The target was the T9SS type A sorting domain-containing protein of an unclassified Aureispira, possibly a single domain of it.

Target sequence: MMDLSYELPEGLEKGQLVVTSTTGARMTQVALRNNVGQLTLNTKEWVSGIYFATLFCEGQEAKVFKIVIQK

Starting antibody Fv, with VH and VL each numbered sequentially: VH: EVQLEESGPELVRPGTSVKISCKASGYTFTNSFTGWVKQRPGHGFEWIGDIRPGDGFTTNNEKFRGKAILTADTSSSTAYMQLSSLTSEDSAVYFCAREDGDSAPGTYWGQGTSVTVSS VL: DIVLTQAAFSNPVTLGASASISCRSSKSLVNSFGIIYLYWYLQKPGQSPQLLIYQASNRASGAPDRFSGSGSGTDFTLRISRVEAEDVGVYYCAQIYVFPATFGGGTKLEIK

A model of the two together, with the target as the first chain:
């Protein structure tokens, strides 16, 4: 389990959080309905490695987080 | 080994619906995204959408809103795509693919389902 | 939607020669950490697509080492050294950066 806090760019109320592996495989996707929030990712099935959580607003990258899973 | 087996060819009339299946094996079906892609001669590939079977979450291409409905049955490890209100524009080969996991996206594809819409 | 542009045909090549296939994207496919979400697929006649290159330059498991990819941003190239008869087919670039995922129109490799 991994907790993430996020904040959408000024004036935006909706977004998508997409987590991909280094190969681009999508691990999860969550619709974001508030401009500030917190969510928990279930990482149990993820192998050790680097992942990228990308926050999309209006179809564009607003922010990207690097996630390291070590098991 | 990872395998995706699609249902057989469909010959259908305009205005009807068809449902094609994609049976998965060799991986944890419930936690993997299963994607659907349309291929027509002269139009290349169009991504339709995908589904995470465990909770039914879908991502849908707006171009196919109202045309394609994606579902899954976790007990049989089978993803489904229903195409409605069929026209000649829906005549195509439809592929399912595994979009995630330890492999790069699109490493594993079904064999394709041919749908022919004719009057 | 991100548009990927490919020429419909490669220049015909003789067996054993090199071929290059280009793909141009309407928007950058690179994220802030330098990860490139551009993929190359081969569809041989009568077959499902097979992944050759992921993230612009990495060979997929099972892809012959004569395939290589390069490029960044919006301009990408698939290179095939020592073209073999089994390489005949249509080569597609695809992006999985911004939904909906999109494909180029495909480039048919011709052997003369």
């Amino acid at each position: 389990m991994m907790d993430l806090s996020y904040e959408l760019p000024e004036g935006l109320e909706k977004g998508q959080l997409v987590v991909t592996s280094t190969t681009g495989a999508r691990m999860t996707q969550v619709a974001l309905r508030n401009n500030v929030g917190q969510l928990t990712l279930n990482t149990k099935e993820w192998v050790s490695g680097i992942y990228f959580a990308t926050l999309f607003c209006e179809g564009q990258e607003a922010k990207v987080f690097k996630i390291v899973i070590q098991k | 080994e990872v395998q995706l087996e699609e249902s057989g060819p469909e010959l259908v009339r305009p205005g009807t619906s068809v449902k094609i299946s994609c049976k998965a094996s060799g991986y944890t079906f419930t936690n993997s995204f299963t994607g659907w892609v349309k291929q027509r001669p002269g139009h290349g590939f169009e991504w339709i959408g995908d589904i995470r079977p465990g909770d039914g979450f879908t991502t849908n291409n707006e171009k196919f809103r109202g045309k394609a409905i994606l579902t899954a049955d976790t007990s049989s490890s089978t993803a489904y795509m229903q195409l409605s209100s069929l026209t000649s524009e829906d005549s195509a080969v439809y592929f399912c693919a595994r979009e995630d996991g330890d492999s790069a996206p699109g490493t594993y594809w079904g064999q394709g389902t041919s749908v022919t819409v004719s009057s | 939607d991100i548009v990927l542009t490919q020429a419909a045909f490669s220049n015909p090549v003789t067996l054993g020669a090199s071929a290059s296939i280009s793909c141009r994207s309407s928007k950058s496919l690179v994220n802030s950490f330098g990860i490139i979400y551009l993929y190359w697929y081969l569809q041989k006649p009568g077959q499902s697509p097979q992944l050759l290159i992921y993230q612009a330059s990495n060979r997929a498991s099972g892809a012959p080492d004569r395939f290589s990819g390069s490029g960044s941003g919006t301009d990408f190239t698939l290179r095939i050294s020592r073209v073999e008869a089994e390489d005949v087919g249509v080569y597609y670039c695809a992006q999985i950066y911004v939904f909906p995922a999109t494909f180029g129109g495909g480039t048919k490799l011709e052997i003369k």

All structures and binding outcomes reported here were computed, and none was measured.

## Trial 1: VH 52 and VL 32

Substituting VH Arg52 to Tyr and VL Ser32 to Gly gave a weaker predicted binder than the starting design, which served as the first reference. Neither could be placed reliably on the target, so contacts offered no explanation.

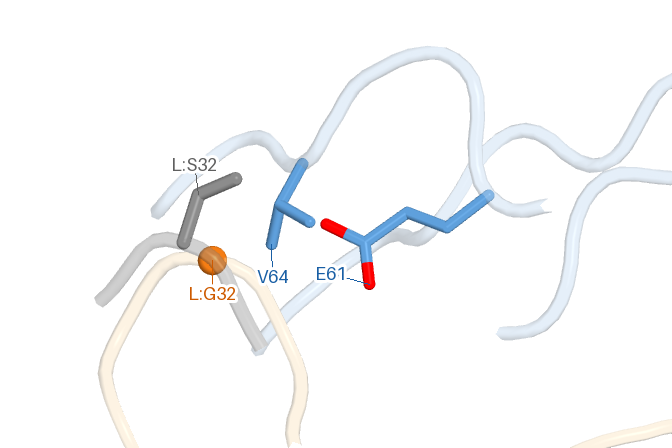
VL Ser32 to Gly near Glu61 and Val64, with the old side chain gray, the new residue orange and target residues blue. Each close-up shows one of several predicted models, with close polar atoms joined by dashes; only those that persist from model to model count as bonds in the text.

## Trial 2: VH 33 and 104

With VH Phe33 to Pro and VH Ala104 to Leu, predicted affinity fell. These CDR-H1 and CDR-H3 substitutions left the binding mode unresolved, and their effects could not be separated.

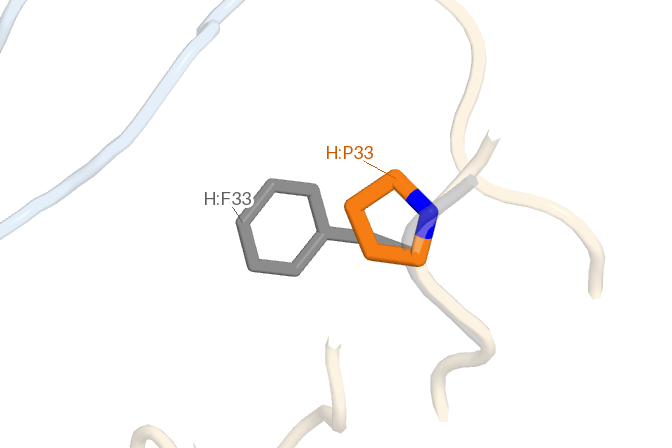
VH Phe33 to Pro, the old binder overlaid on the new pose, with no target residue close enough to draw.

## Trial 3: VL 37

The variant carrying VL Tyr37 to Gln was predicted to associate with the target less readily than the reference. Losing an aromatic ring from CDR-L1 may have mattered, but no dependable pose was available to show how.

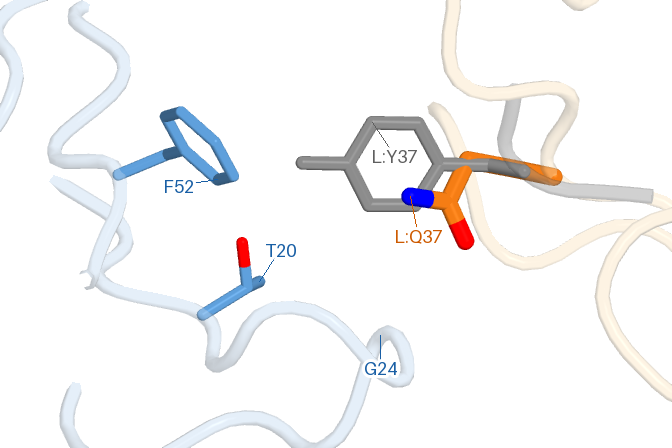
VL Tyr37 to Gln beside target Thr20, Gly24 and Phe52.

## Trial 4: VH 52 and 103

The form with VH Arg52 to Tyr and VH Ser103 to Gly gripped the target less tightly in the model. Its placement was again uncertain, leaving the decline unexplained.

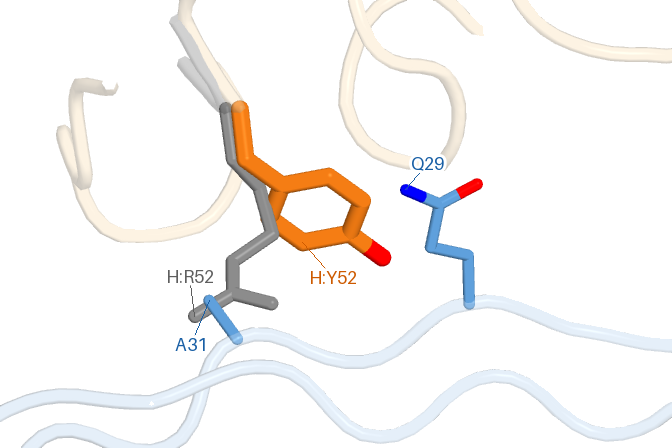
VH Arg52 to Tyr near target Gln29 and Ala31, the old binder overlaid on the new pose.

## Trial 5: VL 32 and 36

VL Ser32 to Gly and VL Ile36 to Thr together left predicted affinity about level, and the reference was kept. A defined pose nevertheless emerged, in which the backbone of VL Gly32 hydrogen-bonded to target Glu61, while VL Thr36 made no lasting contact.

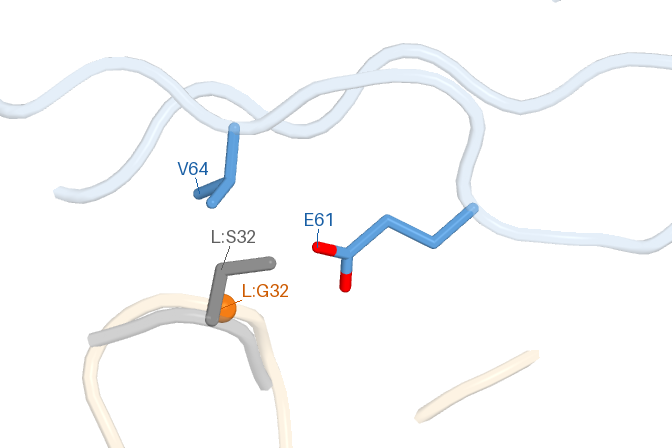
VL Ser32 to Gly with target Glu61 and Val64.

## Trial 6: VL 32

Substituting VL Ser32 to Gly alone produced a stronger predicted binder, which became the reference. The backbone bond to target Glu61 recurred, perhaps because glycine let CDR-L1 bend toward that residue. By comparison, VH Tyr52 in trial 1 and VL Thr36 in trial 5 appeared to have offset this benefit.

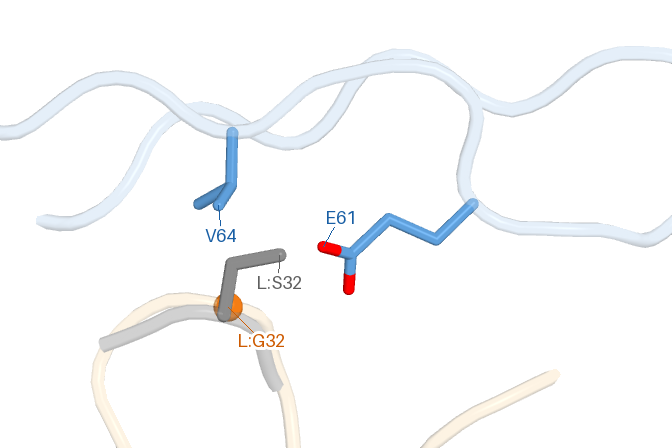
VL Ser32 to Gly beside target Glu61 and Val64.

## Trial 7: VH 99 and VL 98

With VH Glu99 to Thr and VL Val98 to Tyr, predicted affinity rose, and both were carried forward. In CDR-L3, valine had only grazed target Phe56 and Gly59, whereas tyrosine packed against Phe56. In CDR-H3, threonine gave up a salt bridge to target Arg26 and merely brushed it and Ala25.

Elsewhere, VH Thr59 and VL Lys27 gained hydrogen bonds to target Gln29 and Gln60, respectively, and VL Tyr97 packed against target Thr54, while VL Gly32 lost its bond. The new contacts plausibly outweighed the losses, although neither substitution could be credited alone.

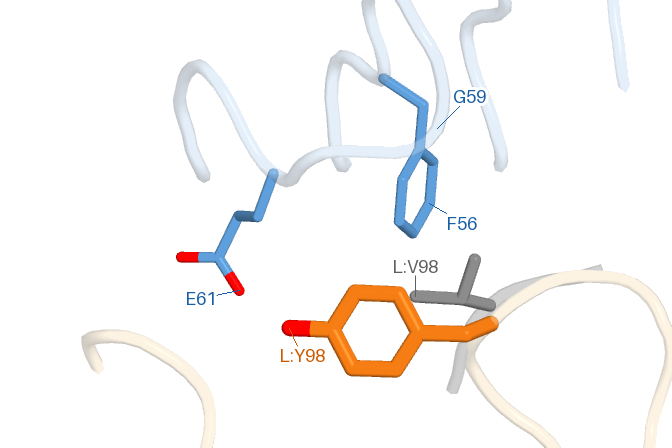
VL Val98 to Tyr with target Phe56, Gly59 and Glu61.

## Trial 8: VH 52 and 102

The variant carrying VH Arg52 to Tyr and VH Asp102 to Gly was predicted to associate far less readily, and it lacked a reliable pose. In CDR-H2, the arginine had hydrogen-bonded to target Thr28 and the backbone of Gln29, while the aspartate had scarcely reached target Val47. Loss of arginine's long, flexible donor group seemed the likelier cause, consistent with the earlier declines involving VH Tyr52.

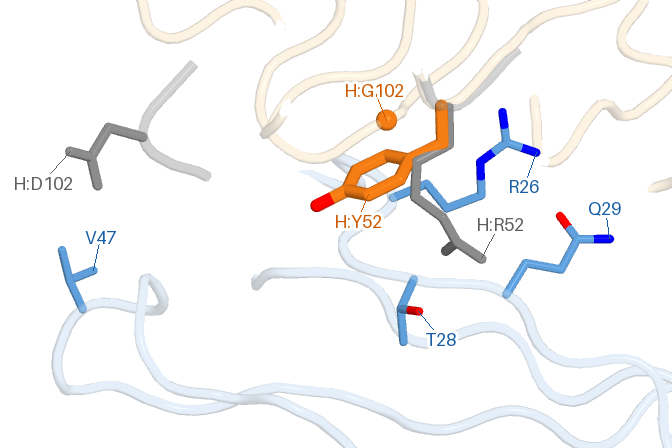
VH Asp102 to Gly and VH Arg52 to Tyr, overlaid on the earlier pose, with target Arg26, Thr28, Gln29 and Val47.

## Trial 9: VH 33 and 99

The form with VH Phe33 to Tyr and VH Thr99 to Ser gripped about as tightly in the model and was not adopted. The ring still packed against target Arg26, but exchanged packing on Thr28 for a hydrogen bond to the Gln29 backbone. Serine retained only a glancing contact with target Ala25. The gains and losses may have balanced.

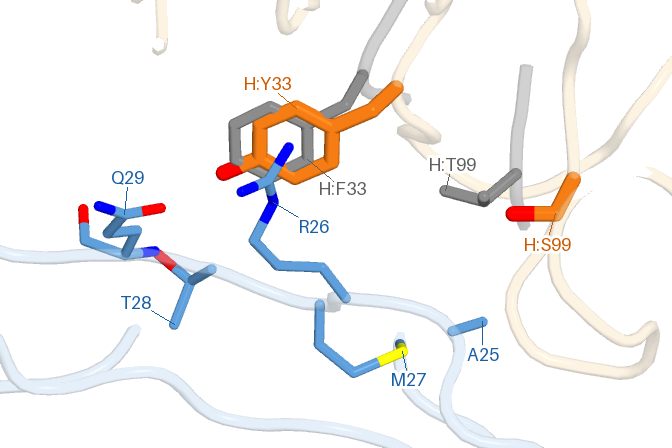
VH Phe33 to Tyr and VH Thr99 to Ser along target Ala25 through Gln29.

## Trial 10: VH 57

VH Phe57 to Lys lowered predicted affinity sharply. The CDR-H2 phenylalanine had packed against target Gln29, and with lysine the pose became unreliable. A flexible, charged chain was probably a poor replacement for a flat ring lying against the glutamine.

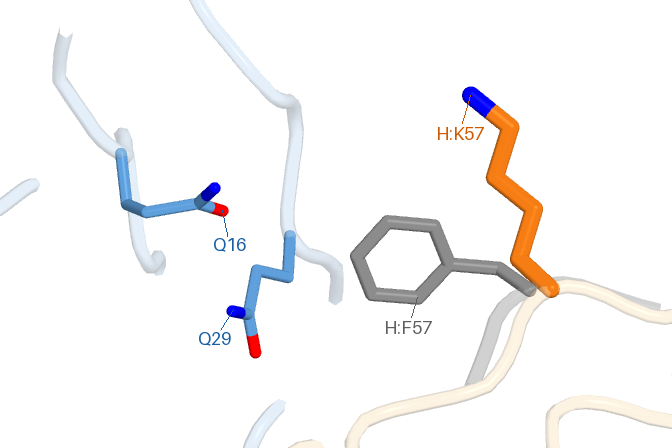
VH Phe57 to Lys, overlaid on the earlier pose, with target Gln16 and Gln29.

## Trial 11: VH 105 and VL 37

Substituting VH Pro105 to Lys and VL Tyr37 to Lys gave a far weaker predicted binder with no well-defined pose. The proline had packed against target Gly24 and Ala25, while the tyrosine lay on Gly24 and hydrogen-bonded to Thr20. These small target residues allow rings to approach closely and offer no counter-charge for lysine, though either substitution could have dominated.

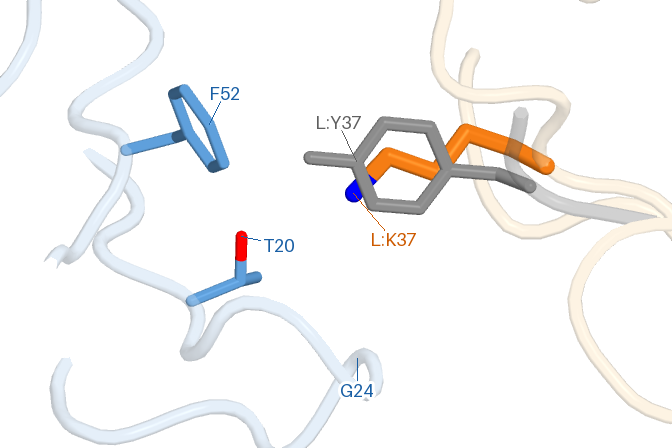
VL Tyr37 to Lys near target Thr20, Gly24 and Phe52.

## Trial 12: VH 50

With VH Asp50 to Glu, predicted affinity fell. The salt bridge from CDR-H2 to target Arg26 survived, but VH Phe33 no longer packed against target Thr28. The extra methylene may have preserved the charge pair at the expense of the surrounding fit.

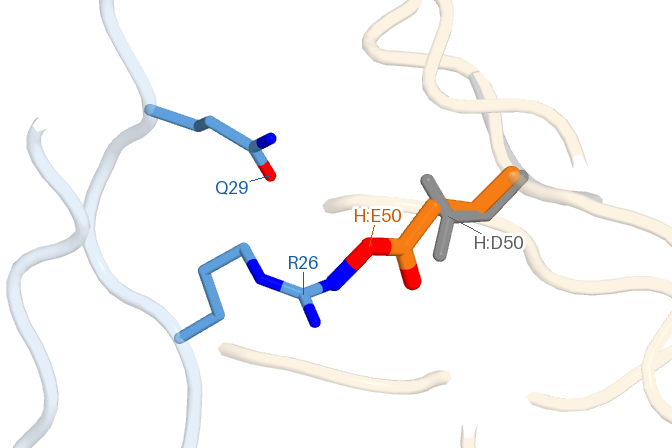
VH Asp50 to Glu with target Arg26 and Gln29.

## Trial 13: VL 33

The variant carrying VL Phe33 to Tyr was predicted to associate about as readily as the reference, which was retained. Both rings packed against target Phe52, Val64, Phe65 and Lys66, and the added hydroxyl brought no new contact to this largely hydrophobic patch.

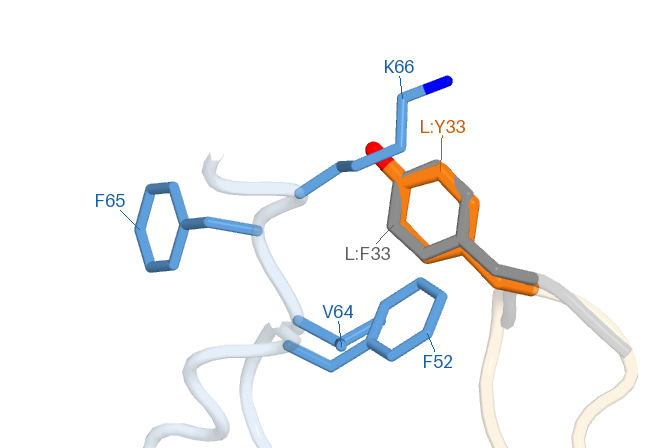
VL Phe33 to Tyr with target Phe52, Val64, Phe65 and Lys66.

## Trial 14: VH 100

The form with VH Asp100 to Gly gripped the target more tightly in the model and became the reference. Contacts did little to explain this: aspartate had grazed target Ala25, glycine grazed Ala25 and Arg26, and VH Thr59 lost its bond to target Gln29. Greater CDR-H3 flexibility or removal of an unpaired charge may have helped.

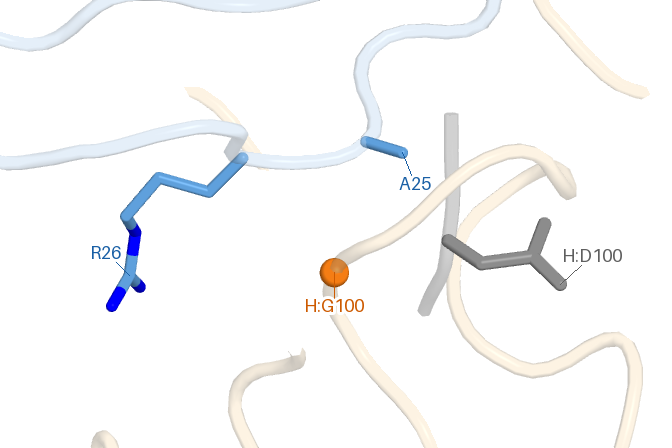
VH Asp100 to Gly near target Ala25 and Arg26, the old binder overlaid on the new pose.

## Trial 15: VL 55

VL Gln55 to Tyr lowered predicted affinity. The CDR-L2 glutamine had hydrogen-bonded to the backbone of target Thr22 and packed against Thr23. Tyrosine instead bonded to the backbones of target Ser21 and Gly24 and packed along Thr22 through Gly24, but VL Tyr37 lost its packing on Gly24. The bulkier ring may have displaced a more valuable contact.

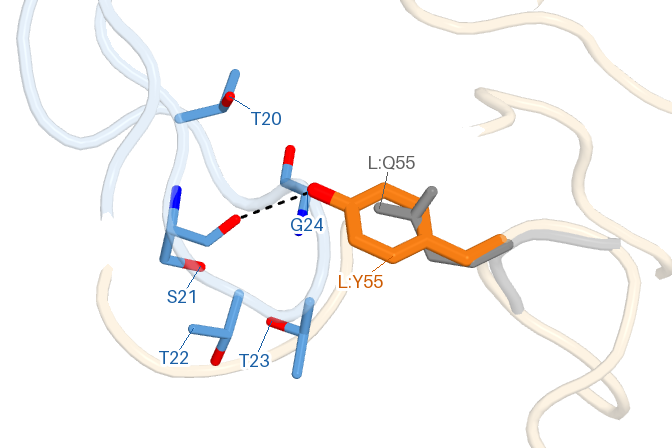
VL Gln55 to Tyr along target Thr20 through Gly24.

## Trial 16: VL 33 and 101

Substituting VL Phe33 to Tyr and VL Ala101 to Phe yielded a stronger predicted binder, the new reference. VL Tyr33 kept its packing and added a hydrogen bond to the backbone of target Lys66. In CDR-L3, phenylalanine lightly touched target Arg26, where alanine had made no persistent contact, and VH Thr59 regained its bond to target Gln29. Since VL Tyr33 alone had been neutral on an earlier reference, the gain may have depended on VL Phe101 or on the combination.

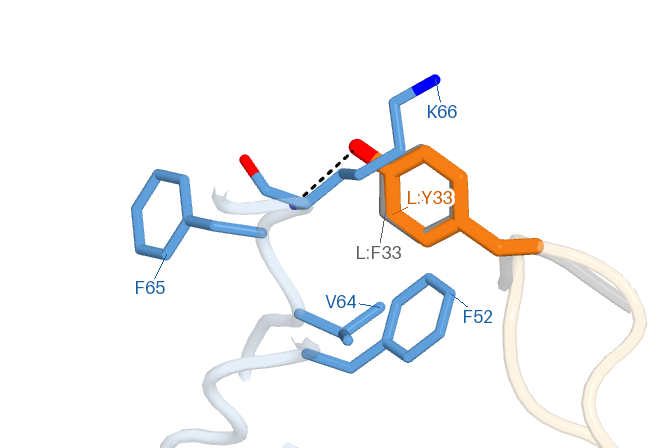
VL Phe33 to Tyr beside target Phe52, Val64, Phe65 and Lys66.

## Trial 17: VH 57

With VH Phe57 to Tyr, predicted affinity stayed about where it was, and the reference stood. Tyrosine kept the packing on target Gln29 and added hydrogen bonds to Gln16 and Gln29. Taken with the lysine result, this suggested that the ring mattered more than added polar contacts.

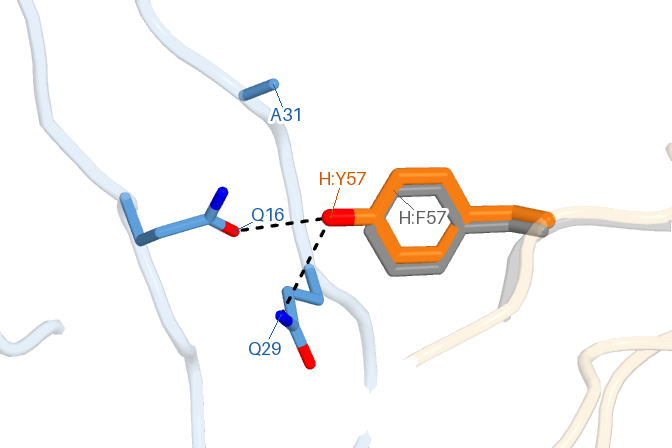
VH Phe57 to Tyr with target Gln16, Gln29 and Ala31.

## The resulting design

The best design, from trial 16, carried VH Thr99 and Gly100 with VL Gly32, Tyr33, Tyr98 and Phe101. It was predicted to bind far better than the starting design, with moderate confidence in its interface.

Final sequence: VH: EVQLEESGPELVRPGTSVKISCKASGYTFTNSFTGWVKQRPGHGFEWIGDIRPGDGFTTNNEKFRGKAILTADTSSSTAYMQLSSLTSEDSAVYFCARTGGDSAPGTYWGQGTSVTVSS VL: DIVLTQAAFSNPVTLGASASISCRSSKSLVNGYGIIYLYWYLQKPGQSPQLLIYQASNRASGAPDRFSGSGSGTDFTLRISRVEAEDVGVYYCAQIYYFPFTFGGGTKLEIK

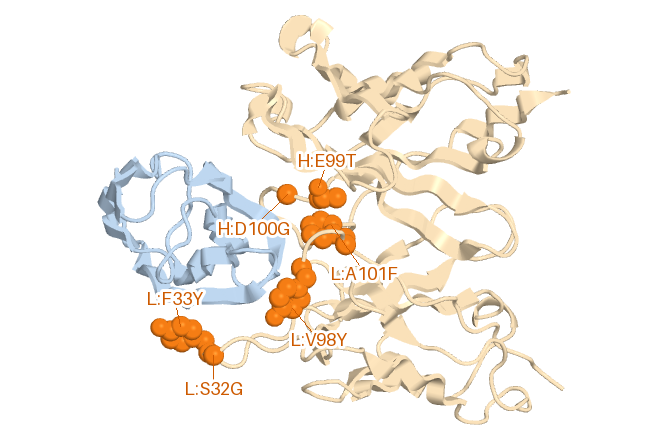
The final complex, target pale blue and binder pale orange, with side chains that differ from the start as orange spheres.

The predictions favored aromatic residues against the target's hydrophobic strand surface: VL Tyr33 on Phe52 and Val64 through Lys66, and VL Tyr97 and Tyr98 on Phe56. Around target Thr23 through Ala25, they favored the close fit of VL Tyr37 and VH Pro105, with glutamine at VL 55. Target Arg26 through Gln29 was best met by a short acid at VH 50, arginine at VH 52 and aromatic rings at VH 33 and 57. Glycine was preferred at VL 32 and VH 100.

The predictions argued against replacing contacting rings with lysine, lengthening VH Asp50, or placing tyrosine at VH 52 or VL 55. Additional hydrogen bonds did not by themselves ensure higher predicted affinity, particularly where existing packing was lost.